# Designing a small binder for a Hymenobacter NTF2 family protein

Let me begin with a phenylalanine. Its aromatic ring stood out among the leucines, alanines and polar residues of our site, a helical stretch near the N-terminus of a nuclear transport factor 2 family protein from Hymenobacter. Every structure and outcome you will hear about was computed, so these are predictions of binding with no measurements behind them.

The target sequence was: MKRTLCLLFFALSCTLAVGQQKAAAKAADSEKTKAALIQLDQDWGAATVRNDLAFVQKLVADDCLFTEADGTVGTKAEMMADMQSGKSKTISNQPTEYNVRLFGPDMAVIRHNITTTGTENGKDASGEFRRMHVLVRRDGRWQVIDSQSVRVGPVSMASKP

The starting binder, with 63 residues in three helices, was: SLKKIIIIEAILLIILTTLYIEGGGKDEEIKIMIIITLIQLIPSVYLYKKYPEENEDEDEEEQ

A model of the two together, with the target as the first chain:
Amino acid sequence: MKRTLCLLFFALSCTLAVGQQKAAAKAADSEKTKAALIQLDQDWGAATVRNDLAFVQKLVADDCLFTEADGTVGTKAEMMADMQSGKSKTISNQPTEYNVRLFGPDMAVIRHNITTTGTENGKDASGEFRRMHVLVRRDGRWQVIDSQSVRVGPVSMASKP
Amino acid sequence: SLKKIIIIEAILLIILTTLYIEGGGKDEEIKIMIIITLIQLIPSVYLYKKYPEENEDEDEEEQ
Repeated sequence: MKRTLCLLFFALSCTLAVGQQKAAAKAADSEKTKAALIQLDQDWGAATVRNDLAFVQKLVADDCLFTEADGTVGTKAEMMADMQSGKSKTISNQPTEYNVRLFGPDMAVIRHNITTTGTENGKDASGEFRRMHVLVRRDGRWQVIDSQSVRVGPVSMASKP
Repeated sequence: SLKKIIIIEAILLIILTTLYIEGGGKDEEIKIMIIITLIQLIPSVYLYKKYPEENEDEDEEEQ
């Protein structure tokens, strides 16, 4: 009787330990992925400051759409043309407050705050924004398929143009 | 799922403690099993609290 109880306990304990190890490995893998995606977004911001069109070409999916803070929607081709011509120029980026959500192994949403300095058509386009990027993993690499920016500020700021 | 593992460990601990008390607190083998179960419970709870979103298993097909 006691030897049977000990054998049953050992078998159950080993099964629970294997399950615990699988859960730990899955959690660690998810944390590694989230950290890599945060780094990728930071690299994207740095590449934008450097006007590194090759980096942006590889990261951004060909069918990606960008919703700007003024509500306009642009394509990848338009965004890259604006970078290449100097019509859109980013001088500095300082991203903070990252949140990454994973949806299986091949889809993610990055949300973050960012303080940016730069110009659009020679006019000051600096500000604080909250951004969201949707990314998918294709052919072993992450690509941005959608991006949206919202300008951060109180809705009552219109009293002082 | 880690939540299921914790529940099973907690139930096992209750059962083993009851058996130990019913046996007059003298069964060293049951005492050792209680200790092992406690040692397993600690990392399970730690992982569950540290990674709450990783263990939302809606579809588990391991039949």

That phenylalanine was the target's Phe9, and the binder's Leu12, Leu16, Met33 and Ile36 gathered around it. The binder's second helix ran on past the target's Ser13 and Gln20, and its third reached Ala27, Ser30 and Lys34. In each round, a script made substitutions in the binder, and the result was compared with the best version so far, which I'll call the working design.

## Along the target's helical face

Round one was L47F+E54D. The binder's Leu47 had rested against the target's Ala24, while its Glu54 lay on Ala27 and hydrogen-bonded to Ser30. Predicted binding hardly moved, and the starting design stayed. Phe47 still covered Ala24, but the shorter Asp54 lost the hydrogen bond and only grazed Ala27. Apparently that bond was dispensable, unless other changes made up for it.

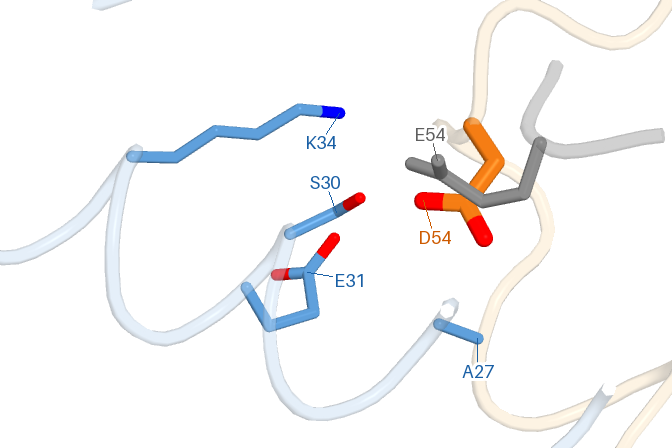
E54D beside the target's Ala27, Ser30, Glu31 and Lys34, with the old side chain gray, the new one orange and target residues blue. Dashes in these pictures mark polar contacts in a single prediction; only those that persist from model to model count as bonds in the text.

Round two tried M33V, where the binder's methionine had stretched across the target's Leu5, Cys6 and Phe9. This was expected to hurt binding badly, and it was dropped. The binder could no longer be placed on the target with confidence, so I have no new contacts to show you. A short, branched valine probably could not fill the space that a long, flexible methionine had.

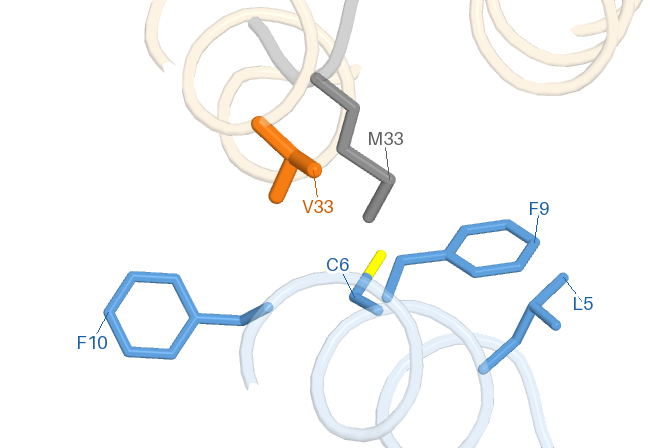
M33V with the target's Leu5, Cys6, Phe9 and Phe10.

Round three combined I5T+L47V. The binder's Ile5 had touched the target's Leu16 and Gly19, and Leu47 had touched Ala24. The pair was predicted to impair binding and was discarded. Again, no reliable arrangement emerged. Both substitutions removed hydrophobic surface, a plausible cause, but we could not tell which mattered.

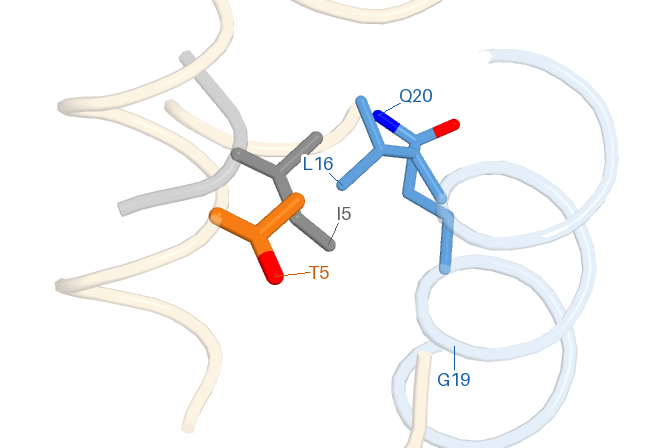
I5T near the target's Leu16, Gly19 and Gln20.

## Around the target's Ser13, Leu16 and Gln20

In round four came Q40L+D57A. The binder's Gln40 had hydrogen-bonded to the side chain and backbone of the target's Ser13, and through its own backbone to Gln20. Asp57 had no consistent partner. Together the substitutions were predicted to improve binding, giving us a new working design.

Leu40 kept the backbone bond and nestled against the target's Ser13 and Ala17, while the binder's Glu9 picked up the target's Leu16. Burying a leucine may have paid better than burying a polar amide. But Ala57, though it made no steady contact, removed a charge and favored a helix, so the credit could not be assigned.

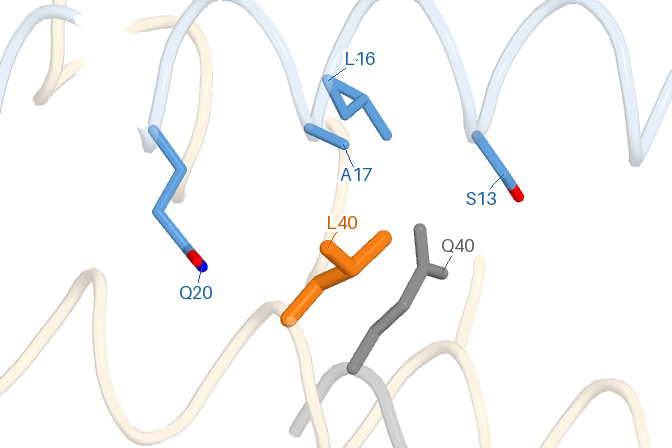
Q40L among the target's Ser13, Leu16, Ala17 and Gln20.

Round five was I5E alone, at the isoleucine lying over the target's Leu16 and Gly19. It was expected neither to help nor to hurt, and we kept isoleucine. Glu5 touched the same residues, and the binder's Leu40 now reached Leu16 too. Presumably glutamate's methylene groups supplied enough contact while its charge stayed exposed.

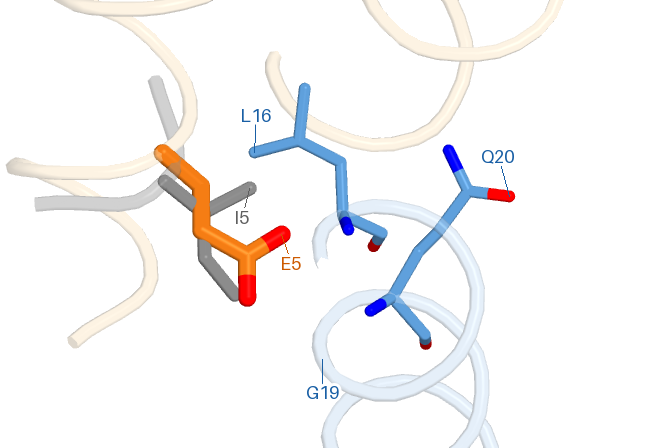
I5E alongside the target's Leu16, Gly19 and Gln20.

For round six, consider I8V+E54S. The binder's Ile8 had met the target's Leu12 and Leu16, and Glu54 now leaned on Lys26 while bonding to Ser30. The prediction was essentially unchanged, as was the working design. Val8 retained its neighbors, Ser54 held only the hydrogen bond, and the binder's Glu53 gained the target's Leu102. Smaller side chains seemed adequate, perhaps because most of the contacts survived.

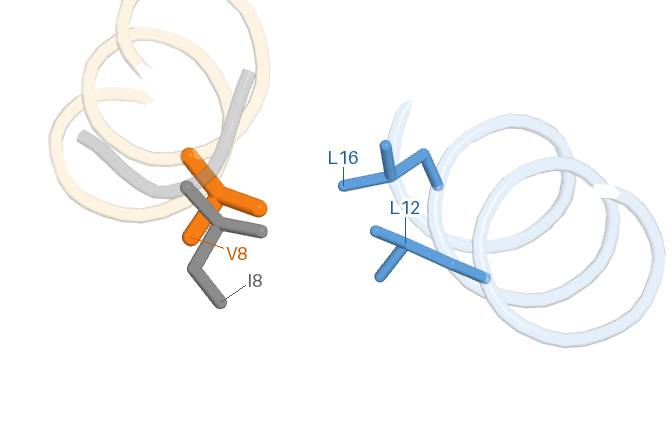
I8V facing the target's Leu12 and Leu16.

Round seven made L40V, replacing the leucine that sat on the target's Ser13 and Ala17 and bonded through its backbone to Gln20. Valine was expected to hurt binding, so leucine remained. Val40 touched only the target's Leu16. The binder's Ser44 also lost its bond to Gln20, and the Leu12 residues of the two chains parted. I would infer that this position needed more reach than valine offered.

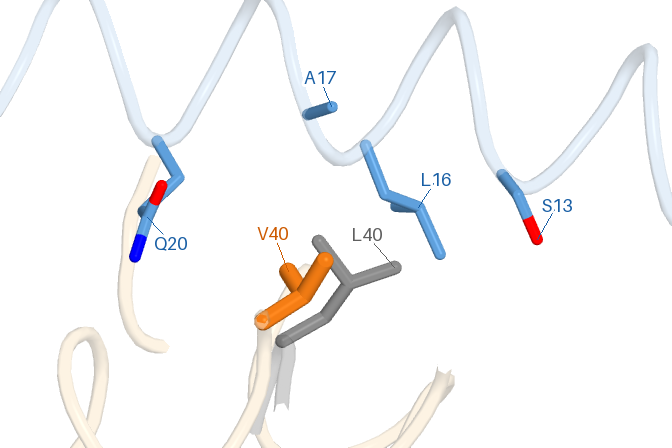
L40V with the target's Ser13, Leu16, Ala17 and Gln20.

Round eight was L40Q+S44A, changing that same leucine and the binder serine that hydrogen-bonded to the target's Gln20. Predicted binding came out about level, and neither substitution was adopted. Gln40 recovered its bonds to Ser13, and Ala44 rested against Gln20. Notice what that did to our reading of round four: with alanines at 44 and 57, glutamine served about as well as leucine. Length may have mattered more than hydrophobicity.

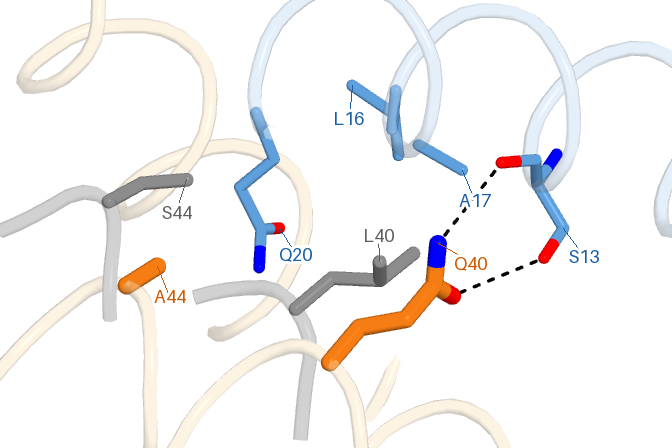
L40Q+S44A beside the target's Ser13, Leu16, Ala17 and Gln20.

## From the target's Cys6 to its Ser30

Round nine paired E9N+M33L. The binder's Glu9 had touched the target's Leu16, and Met33 lay against Cys6 and Phe9. The combination was predicted to impair binding severely and was set aside. It gave no trustworthy model of the complex. Given round two, I suspected that a branched side chain fitted poorly at 33, although asparagine, a poor helix former, could also have contributed.

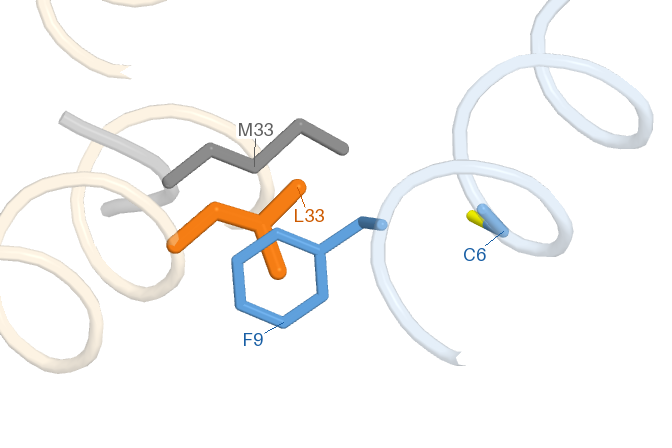
M33L next to the target's Cys6 and Phe9.

Round ten tested E54V, at the glutamate that touched the target's Lys26 and bonded to Ser30. This was expected to help a great deal, and it entered the working design. Val54 settled against the target's Ala23, Lys26 and Ala27. Next door, the binder's Glu53 took over the bond to Ser30 and formed a salt bridge with Lys34.

Why might that work? Small alanines and the hydrocarbon stem of a lysine offer a shallow nonpolar pocket. Valine could plausibly fill it in a way that glutamate, aspartate and serine had not.

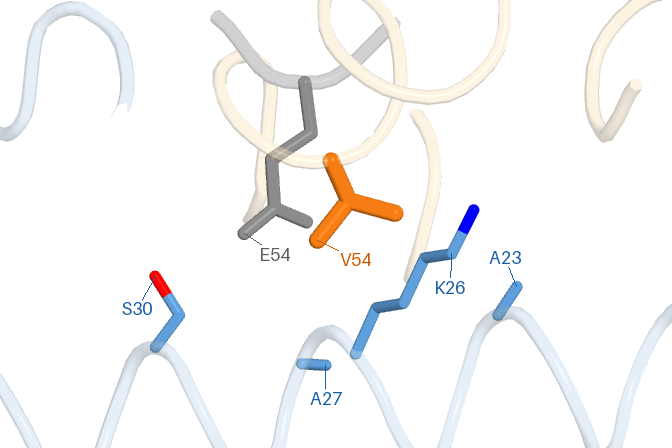
E54V among the target's Ala23, Lys26, Ala27 and Ser30.

With round eleven we came to I5L+E9K. Both original residues had touched the target's Leu16, and Ile5 also covered Gly19. The predicted effect was to impair binding, so the working design stood. Leu5 extended its contacts to the target's Gln20, and Lys9 hydrogen-bonded to it. However, the binder's Leu40 lost Ala17 and its own backbone bond to Gln20. Crowding there may have disturbed the second helix, though neither substitution was tested alone.

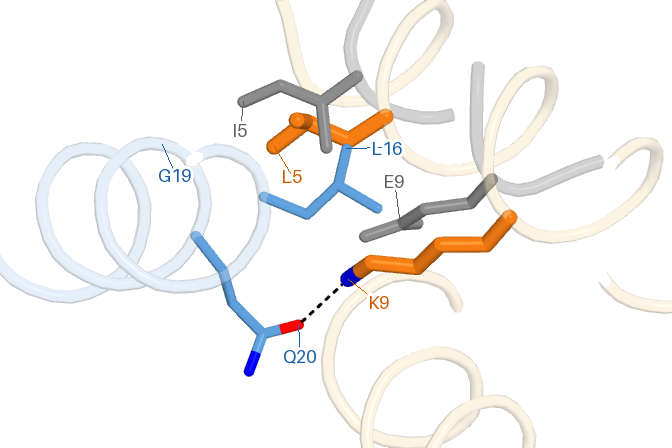
I5L+E9K near the target's Leu16, Gly19 and Gln20.

Round twelve introduced E58M+D59E. The binder's Glu58 had only brushed the target's Ala23 and Lys26, and Asp59 had no regular contact. The pair was predicted to improve binding and was carried forward. Met58 lay firmly against Ala23 and Lys26, while Glu59 found no steady partner, and the binder's Ile5, Glu29 and Tyr51 gave up some contact. Methionine probably enlarged the nonpolar patch beside Val54, but glutamate might also have steadied the helix.

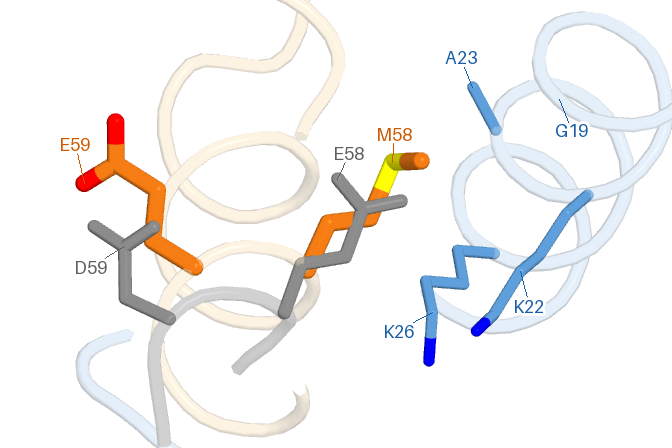
E58M+D59E with the target's Gly19, Lys22, Ala23 and Lys26.

## The hydrophobic patches and their edges

Round thirteen was L47S, at a leucine now spanning the target's Ala23 and Ala24. Serine was expected to hurt binding and was not kept. It made no lasting contact, and the binder's Met33 slipped away from the target's Leu5. Taken with the earlier phenylalanine and valine variants, this suggested that the alanines needed a fairly large hydrophobic cover.

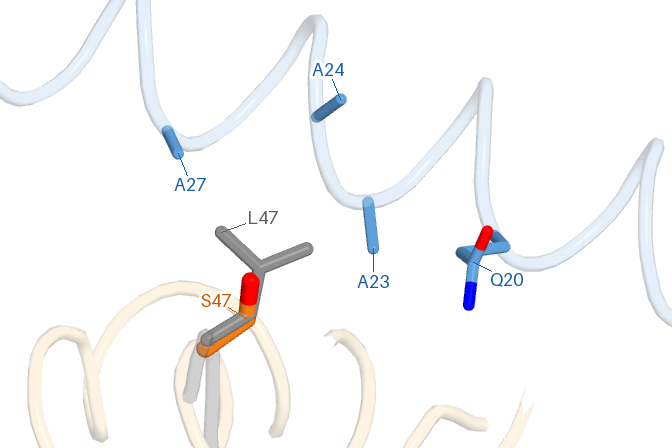
L47S opposite the target's Gln20, Ala23, Ala24 and Ala27.

Round fourteen made L12I, where the binder's leucine met the target's Phe9 and Leu12. There was no clear predicted gain or loss, and leucine stayed. Ile12 held the same partners, with minor rearrangements elsewhere. This side of the ring apparently accepted either shape of hydrocarbon.

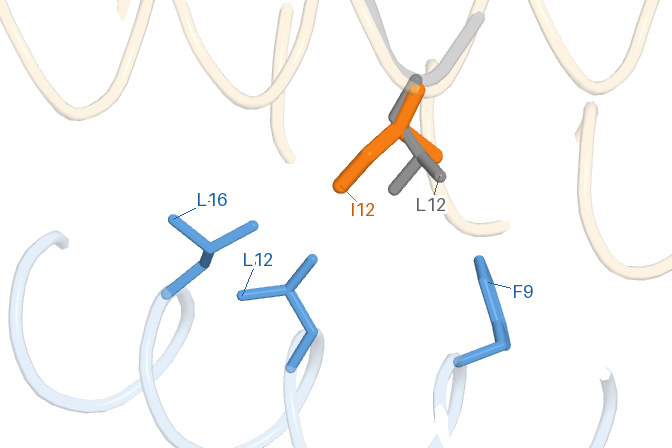
L12I against the target's Phe9, Leu12 and Leu16.

In round fifteen the substitutions were E29K+V54L. The binder's Glu29 had skimmed the target's Lys2 and Cys6, while Val54 sat among Ala23, Lys26 and Ala27. Together they were predicted to impair binding sharply, and both were rejected. Lys29 had no stable contact, Leu54 lost Ala27, and the binder's Glu53 let go of Ser30. Leucine may have been too bulky for the pocket, or the new lysine may have repelled the target's Lys2.

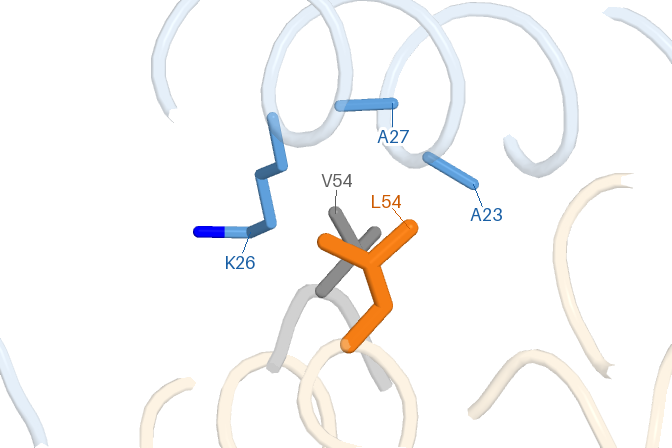
V54L beside the target's Ala23, Lys26 and Ala27.

Round sixteen was E9R+E29N, replacing the binder glutamate on the target's Leu16 and the one skimming Lys2 and Cys6. Binding was predicted to stay much the same, and the working design was retained. Arg9 kept Leu16 and bonded to the target's Gln20, while Asn29 just reached Cys6. Meanwhile the binder's Leu40 lost Ser13 and Ala17, and Ser44 lost its bond to Gln20. As with lysine at 9, the new bond seemed to come at the second helix's expense.

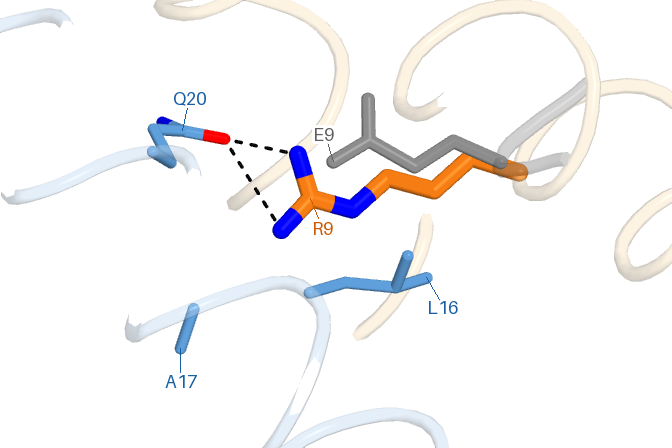
E9R with the target's Leu16, Ala17 and Gln20.

## What the whole interface favored

The best design overall came from round twelve and carried Q40L+E54V+D57A+E58M+D59E. It was predicted to bind far better than the start, with a confidently modelled interface.

Its sequence was: SLKKIIIIEAILLIILTTLYIEGGGKDEEIKIMIIITLILLIPSVYLYKKYPEVNEAMEEEEQ

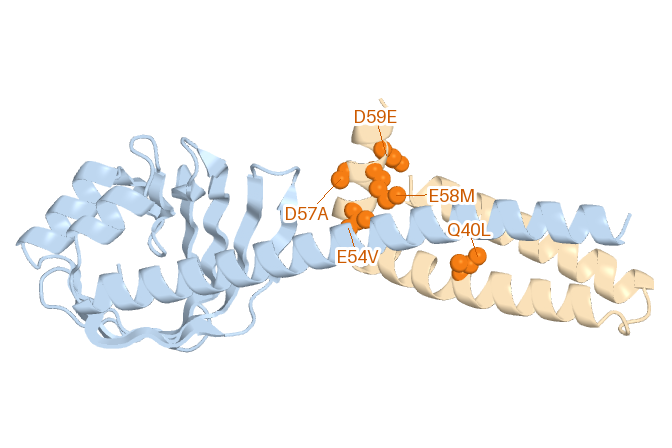
The final complex, with the target pale blue, the binder pale orange and side chains that differ from the start as orange spheres.

So what did this target want? Around its Phe9, the predictions favored a hydrophobic cluster of the binder's Leu12, Leu16, Met33 and Ile36, with isoleucine tolerated at 12. Near its Ser13 and Gln20, they favored leucine at binder position 40, or glutamine in the company of Ala44. Over its Ala23, Ala24, Lys26 and Ala27, they favored a large hydrophobe at 47, a compact valine at 54 and, less certainly, methionine at 58. At the edges, the binder's Asp27, Glu53 and Glu61 formed modelled salt bridges with target lysines, though none was tested by substitution.

The predictions argued against valine at 33 or 40 and serine at 47. From paired substitutions only, they also cautioned against leucine at 33 or 54 and lysine at 29, and showed no benefit from extra hydrogen bonds to the target's Gln20. Above all, they favored covering the target's small nonpolar residues with side chains of just the size to fit.